The target was a metallo-beta-lactamase domain-containing protein from unclassified Deltaproteobacteria.

Target sequence: MHIKQIVVGPMQNFAYLLWDHDTKEGAIIDPGWEHEKLLKEAERLGLRIIAVLLTHTHFDHLQDLEPLLRKISAPVYVHEHEAKTLPSSAKTVTTRDGSKIVLGKSEVLCHHTPGHSPGCQCFEVDDILVTGDTLFIDSCGRIDLPGSDPKAMKTSLAKLVLFREQLVVYPGHDYGETPTATLGEQKKTNPYLRK

Starting minibinder: MSKLEKILKTLLKIAEKLAKNGVNSYAVANFILFIEFLAKDKSKDAYNVLKKLEESFKEIEKEYGADPELAQTVYDLIEEAKKEAQ

Folding the sequences together gives this model.
Amino acid sequence: MHIKQIVVGPMQNFAYLLWDHDTKEGAIIDPGWEHEKLLKEAERLGLRIIAVLLTHTHFDHLQDLEPLLRKISAPVYVHEHEAKTLPSSAKTVTTRDGSKIVLGKSEVLCHHTPGHSPGCQCFEVDDILVTGDTLFIDSCGRIDLPGSDPKAMKTSLAKLVLFREQLVVYPGHDYGETPTATLGEQKKTNPYLRK
Amino acid sequence: MSKLEKILKTLLKIAEKLAKNGVNSYAVANFILFIEFLAKDKSKDAYNVLKKLEESFKEIEKEYGADPELAQTVYDLIEEAKKEAQ
């Protein structure tokens, strides 16, 4: 599996292209902004976009979804707790903890990590961990919005501490000193993962 | 503080009250995020974001209802904000 991190929009968002090397079957993750930029990069890489994956449904992660769906025909994968937020034009496929999404010859594993929002999830494949707004580089998602749950966030972050240290964290926002870091590094430096 | 910033602060207080009263936390979260985005003035397209803010309040009103006077206050504030953004 390959991943491309793309800076989009005015809120320091990362969107991602995630694809199987052999088949070029890929997904767009969190198309909050600049859907044409995302599609242009997918075309440059020779990708067939067969899915849209949402880490959660706050507006800055999905607001360009409708214009995107006018240009591609792909199912939208979203956690069952947030599926109701999607437009009727979306071919919605709900996920839950442990759900698997097939891209080419690979399977993306969904981890339910509620706290920032009720349906926050991380996507794992190979050494890739897309964390959305659950975990950033050296910080975590805010928990002061309606639908946030501080106790759920604590449990979700504790779950991530148990994951393989070789996983590379691909966050939802460019808030850290680096755009990515290994989970092993984050266990040492991120105050929300330590102890 | 600009007139737009004052309007956005008032809308935020209303949104926080809706959240405390158990109105659909999800729709209210997006409404709050739109207001906070506009307050930071990071978008050159504030008028179009205000239209999306209005649509998000219509979803809150459709699903959970709103006191007619509160709803009219919200719509009046959004319209005033649109004028300030042009």
């Amino acid at each position: 599996m390959h991943i491309k991190q793309i800076v989009v929009g005015p809120m320091q968002n990362f969107a991602y292209l995630l694809w199987d090397h052999d088949t070029k079957e890929g997904a767009i993750i969190d198309p909050g902004w600049e859907h044409e930029k995302l599609l242009k990069e997918a075309e440059r890489l020779g990708l067939r976009i067969i899915a849209v994956l949402l880490t959660h449904t706050h507006f800055d992660h999905l607001q360009d979804l409708e214009p995107l769906l006018r240009k591609i025909s792909a199912p939208v994968y979203v956690h069952e707790h947030e599926a109701k937020t999607l437009p009727s034009s979306a071919k919605t496929v709900t996920t839950r903890d442990g759900s698997k999404i097939v891209l080419g010859k690979s399977e993306v594993l969904c981890h339910h990590t509620p706290g920032h929002s009720p349906g926050c999830q991380c996507f794992e494949v190979d050494d890739i961990l897309v964390t959305g707004d659950t975990l950033f580089i050296d910080s975590c998602g805010r928990i002061d919005l309606p639908g946030s749950d501080p106790k759920a966030m604590k449990t979700s972050l504790a779950k991530l501490v148990l994951f393989r240290e070789q996983l590379v964290v691909y966050p939802g926002h460019d808030y850290g000193e680096t755009p990515t870091a290994t989970l092993g590094e984050q266990k040492k430096t991120n105050p929300y993962l330590r102890k | 503080m600009s007139k737009l910033e004052k309007i956005l602060k008032t809308l935020l207080k209303i949104a926080e009250k809706l959240a405390k009263n158990g109105v659909n936390s999800y729709a209210v979260a997006n409404f709050i995020l739109f207001i906070e985005f506009l307050a930071k003035d990071k978008s050159k397209d504030a008028y179009n974001v205000l239209k999306k803010l209005e649509e998000s309040f219509k979803e809150i009103e459709k699903e959970y209802g709103a006191d007619p006077e509160l709803a009219q206050t919200v719509y009046d504030l959004i319209e005033e904000a649109k004028k300030e953004a042009q």

All structures and binding effects described here came from computation rather than measurement.

## Step 1: positions 14 and 41

Substituting I to Y at position 14 and D to L at position 41 enhanced the binder's predicted affinity. Position 14 sat in the first helix and position 41 in a loop. Neither made lasting contact with the target before or after, so the contacts did not explain the gain. Both mutations were kept, making this the current lead.

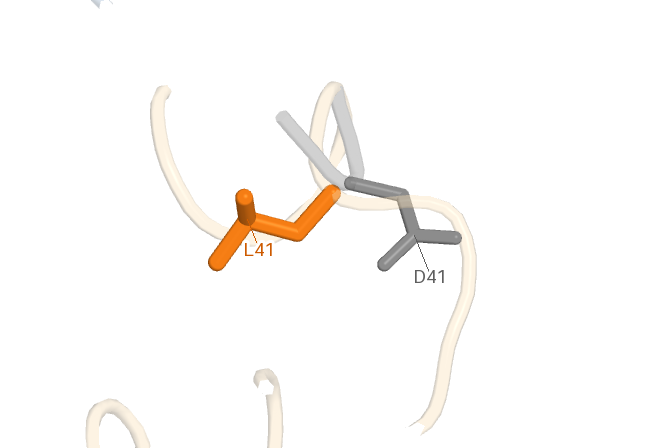
D to L at position 41, with no target residue near enough to draw; close-ups show old side chains in gray, new ones in orange and target residues in blue. In every panel, a dashed line is a polar contact in that particular model; the text goes by what most predictions agree on, which may be fewer bonds.

## Step 2: positions 26 and 34

With Y to I at position 26 and F to L at position 34, the variant was predicted to bind far more strongly than the current lead. Both sat in the second helix. Y26 had hydrogen-bonded to target T57 and the H58 backbone, and rested against E82 and T85. I26 kept only the E82 and T85 packing.

L34 met target F59 as F34 had, and binder N30 now leaned on F59 too. Smaller aliphatic side chains may have let the helix seat better, though neither mutation could be credited alone. This became the current lead.

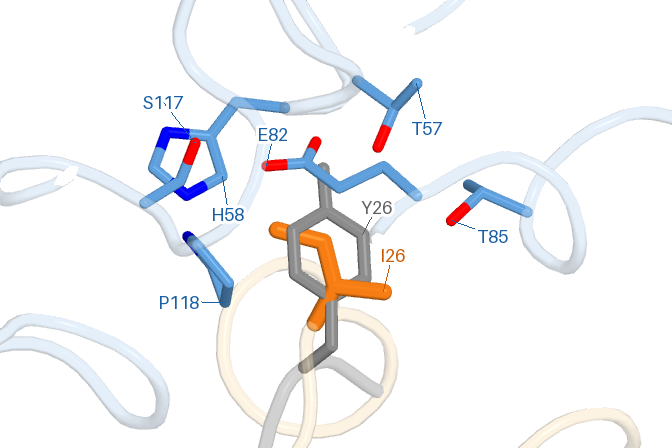
Y to I at position 26, with target T57, H58, E82 and T85.

## Step 3: positions 23 and 25

When V to Y at position 23 and S to D at position 25 were applied, computed binding stayed about flat. Loop position 23 stayed clear of the target either way. S25 had only grazed target P146, whereas D25 lay against P146 and G147, apparently to little benefit. The current lead was unchanged.

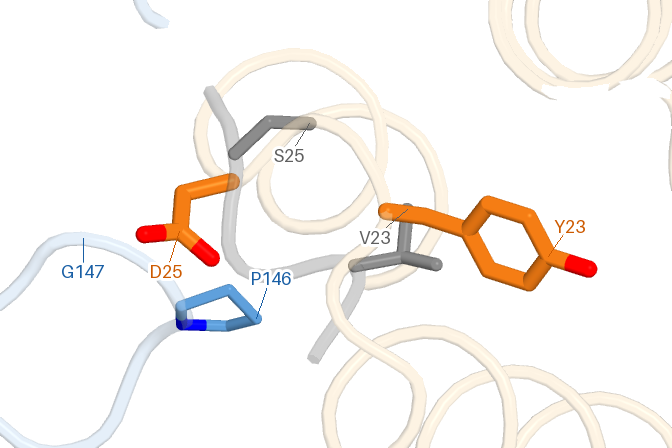
V to Y at position 23 and S to D at position 25, with target P146 and G147.

## Step 4: positions 25 and 26

The predicted affinity conferred by S to E at position 25 and I to P at position 26 trailed that of the current lead. E25 reached target P146 and G147, much as D25 had without harm. That cast suspicion on P26, which kept target T85 but lost E82. Proline offers less reach than isoleucine and constrains the backbone, and either could have mattered. The pair was dropped.

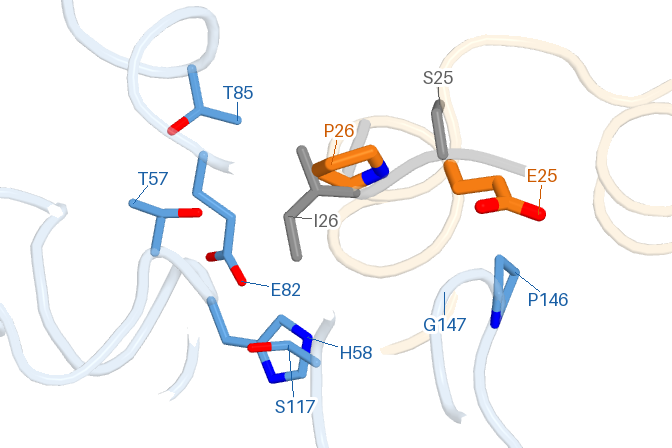
S to E at position 25 and I to P at position 26, with target E82, T85, P146 and G147.

## Step 5: positions 34 and 37

Due to L to V at position 34 and F to I at position 37, the modelled interaction was severely undermined. V34 still touched target F59. In the same helix, F37 had covered a hydrophobic patch of target P10, M11, W33 and F59, and I37 no longer reached P10.

Binder L33 also lost F59, while binder K40, L41 and K52 picked up target M11, P10 and F59, respectively. Beta-branched residues are bulky near the backbone and less suited to helices, so they may have fitted this face poorly. Neither was kept.

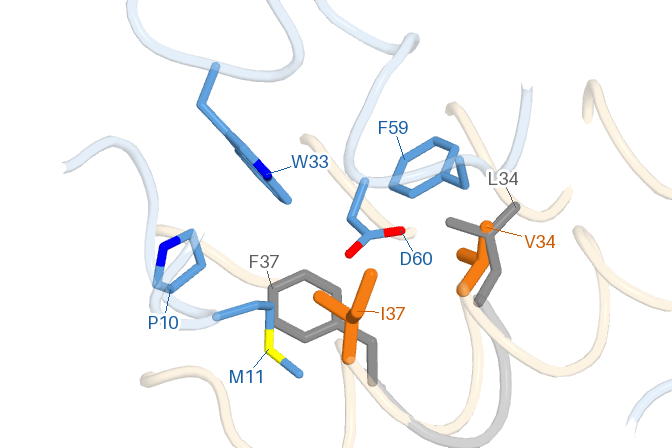
L to V at position 34 and F to I at position 37, with target P10, M11, W33 and F59.

## Step 6: positions 34 and 36

Substituting L to K at position 34 and E to Y at position 36 sharply reduced predicted affinity. K34 still lay against target F59, but brought a charge to a hydrophobic surface. E36, also in the second helix, had formed a salt bridge with target R142, which the uncharged Y36 merely brushed. Either change could have been costly, and both were discarded.

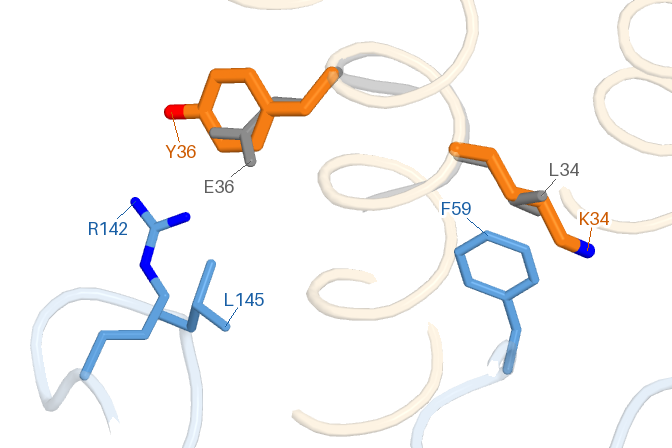
L to K at position 34 and E to Y at position 36, with target F59, R142 and L145.

## Step 7: positions 24 and 37

The variant with N to D at position 24 and F to L at position 37 seemed, in the model, to bind about as strongly as the current lead. Loop residue N24 had touched target P146 and hydrogen-bonded to the G147 backbone, and D24 did neither.

L37 covered the same patch as F37, including target P10, and binder K52 gained a hydrogen bond to target Q63. Unless opposing effects cancelled, the N24 contacts were dispensable and position 37 did not need an aromatic ring. The current lead stayed.

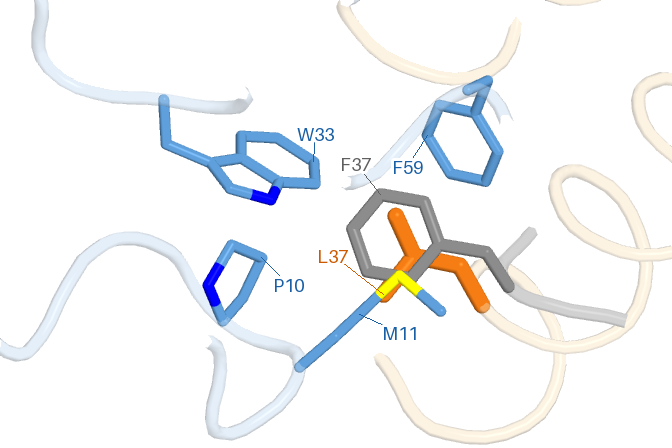
F to L at position 37, with target P10, M11, W33 and F59.

## Step 8: positions 25 and 30

On applying S to A at position 25 and N to E at position 30, predicted binding went down. A25 rested on target P146. N30, in the second helix, had hydrogen-bonded to the backbone of target T57 and F59, and the longer E30 kept the F59 bond but lost T57.

The pose also shifted. Binder I7 met target W33 and F59, and binder K13 formed a salt bridge with target E66, while I26 lost target E82 and F37 lost target F59. The new contacts apparently did not compensate, and the pair was dropped.

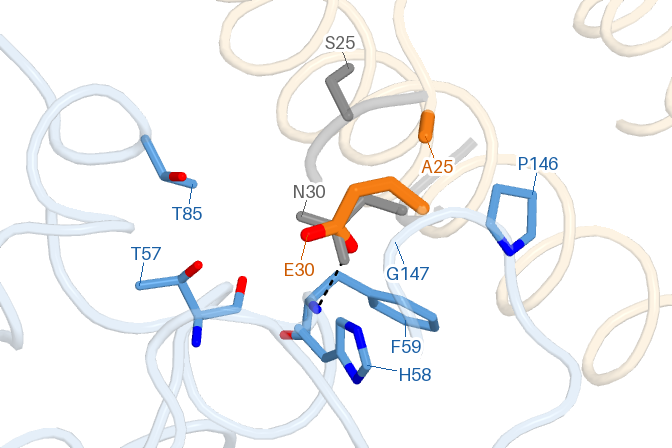
S to A at position 25 and N to E at position 30, with target T57, H58, F59 and P146.

## Step 9: positions 30 and 37

The computed affinity with N to D at position 30 and F to Y at position 37 fell short of the current lead's. D30 stayed against target H58 and F59 but, like E30, lost the T57 backbone bond. A likely reason was that a carboxylate cannot donate a hydrogen bond as asparagine's amide can.

Y37 kept target P10 and M11 but left W33 and F59, perhaps because its hydroxyl suited that patch poorly. Binder K52 again bonded to target Q63, but the variant was not retained.

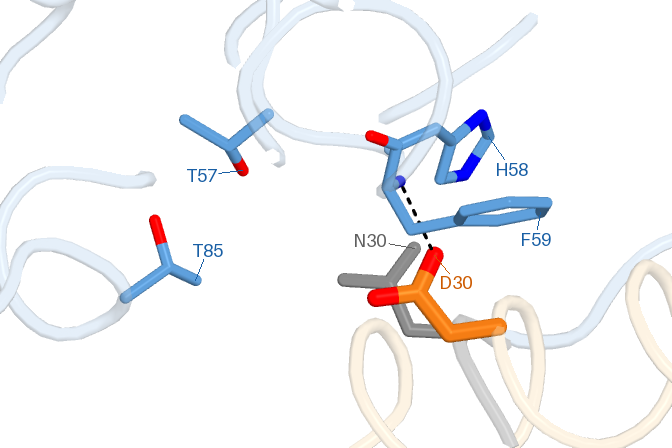
N to D at position 30, with target T57, H58 and F59.

## Step 10: positions 26 and 34

With I to D at position 26 and L to F at position 34, the predicted interaction was badly weakened. D26 still touched target T85 but put a negative charge close to target E82, where isoleucine had packed, so repulsion was a plausible cause. F34 restored the starting residue against target F59 and may have undone some of the gain from step 2. Neither was carried forward.

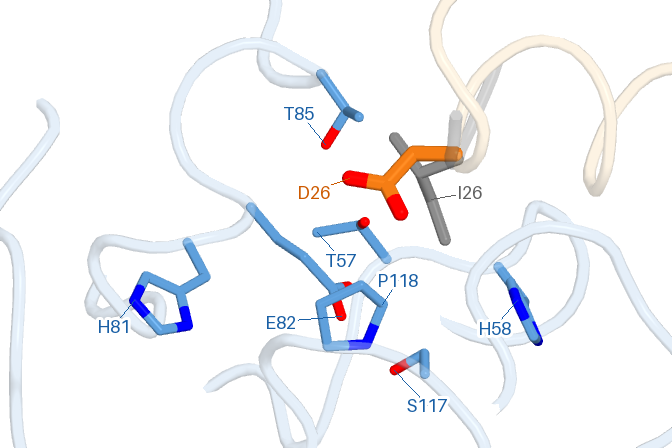
I to D at position 26, with target T57, E82 and T85.

## Step 11: positions 24 and 34

The substitutions N to I at position 24 and L to M at position 34 lowered predicted affinity. I24 gave up the contacts with target P146 and G147, but so had D24 without evident cost. M34 stayed on target F59, and binder K52 bonded to target Q63. The contacts left the decline unexplained, though flexible methionine may have fitted less snugly than leucine. The current lead stood.

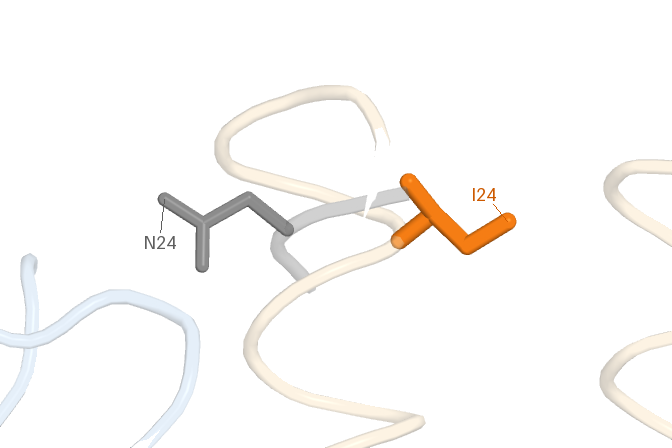
N to I at position 24, with the old binder laid onto the new pose and no target residue near enough to draw.

## Step 12: positions 19 and 29

The variant carrying A to V at position 19 and A to G at position 29 was expected to bind about as well as the current lead. V19, in the first helix, touched target P146 as alanine had. A29, in the second helix, had also sat against P146, whereas G29 only skimmed L145 and P146. Binder N30 lost its packing against target F59. These small changes appeared tolerable but were not adopted.

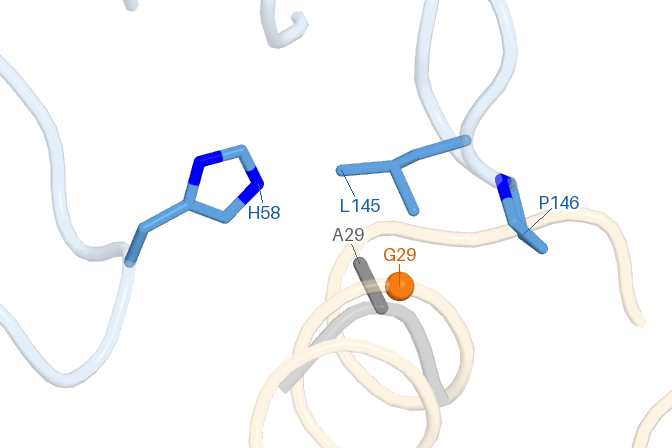
A to G at position 29, with target H58, L145 and P146.

## Step 13: positions 29 and 36

Once A to W at position 29 and E to Y at position 36 were applied, predicted binding dropped steeply. The binder could not be placed reliably on the target, so the new contacts were unknown. Tryptophan probably could not fit where A29 had met target P146. However, Y36 also removed the charge that had paired with target R142, so the blame could not be divided. Both were rejected.

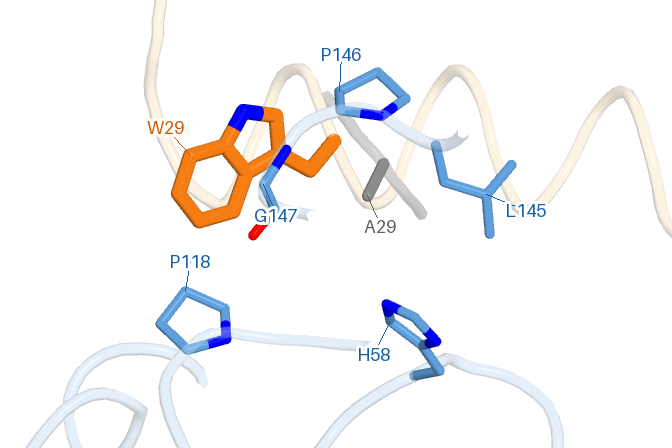
A to W at position 29, with target H58, L145, P146 and G147.

## Step 14: positions 26 and 29

The predicted affinity conferred by I to T at position 26 and A to R at position 29 lagged far behind that of the current lead. Again the model gave no trustworthy placement. Threonine offered less hydrophobic surface for target E82 and T85, and arginine was far larger than the alanine beside target P146. Together with the G29 and W29 results, this suggested little room at position 29. The pair was discarded.

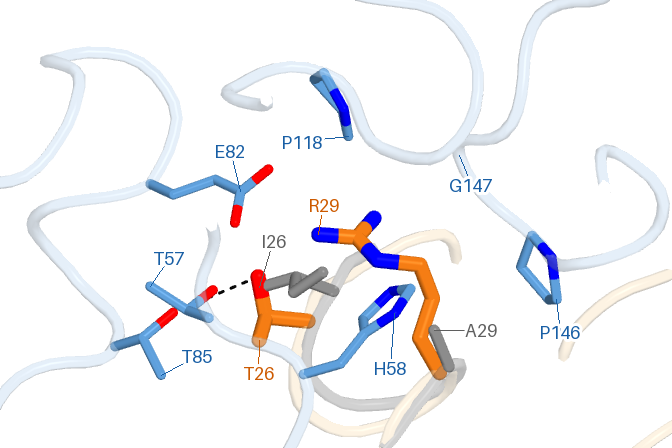
I to T at position 26 and A to R at position 29, with target E82, T85 and P146.

## Step 15: positions 25 and 26

Owing to S to T at position 25 and I to R at position 26, the modelled interaction was greatly weakened. T25 lay against target P146 and G147. R26 touched target T85 and hydrogen-bonded to the T57 backbone, but lost E82 and formed no salt bridge with it. Binder N30 meanwhile lost its own T57 bond, so arginine may have displaced a useful interaction. Neither mutation was kept.

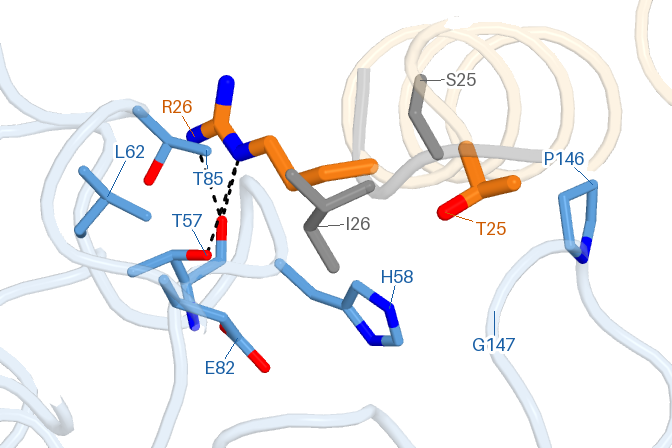
S to T at position 25 and I to R at position 26, with target T57, E82, T85 and P146.

## The final design

The best design came from step 2 and carried Y14, I26, L34 and L41. It had a confidently modelled interface and was predicted to bind far better than the starting design.

Final sequence: MSKLEKILKTLLKYAEKLAKNGVNSIAVANFILLIEFLAKLKSKDAYNVLKKLEESFKEIEKEYGADPELAQTVYDLIEEAKKEAQ

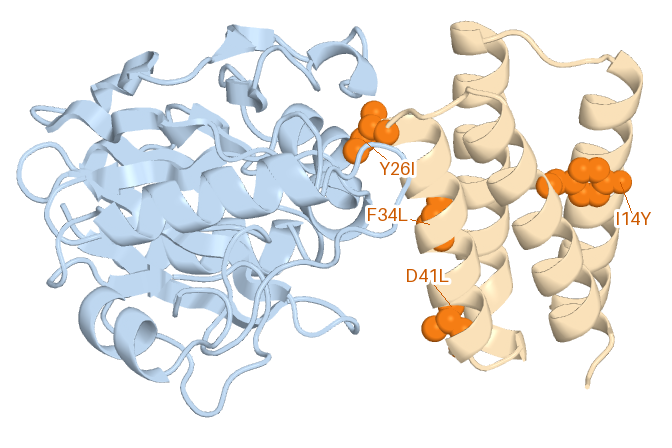
The final complex, with the target in pale blue, the binder in pale orange and side chains that differ from the start as orange spheres.

Mutations always came in pairs, so preferences at single positions remained inferences. The predictions favored an interface carried by the binder's second helix, with compact, hydrophobic I26 against target E82 and T85, and N30 hydrogen-bonding to the backbone of target T57 and F59. They also favored L33 against target H58, F59 and L145, L34 on target F59, F or L at position 37 over the target's hydrophobic patch, and acidic E36 facing target R142. Binder A19, V28, I32 and a small residue at position 29 surrounded target P146, while extra contact from position 25 brought no evident gain.

The changes to avoid, going by the predictions, were charged, polar or proline residues at position 26, bulk at 29, acids at 30, departures from leucine at 34, tyrosine at 36, and isoleucine or tyrosine at 37.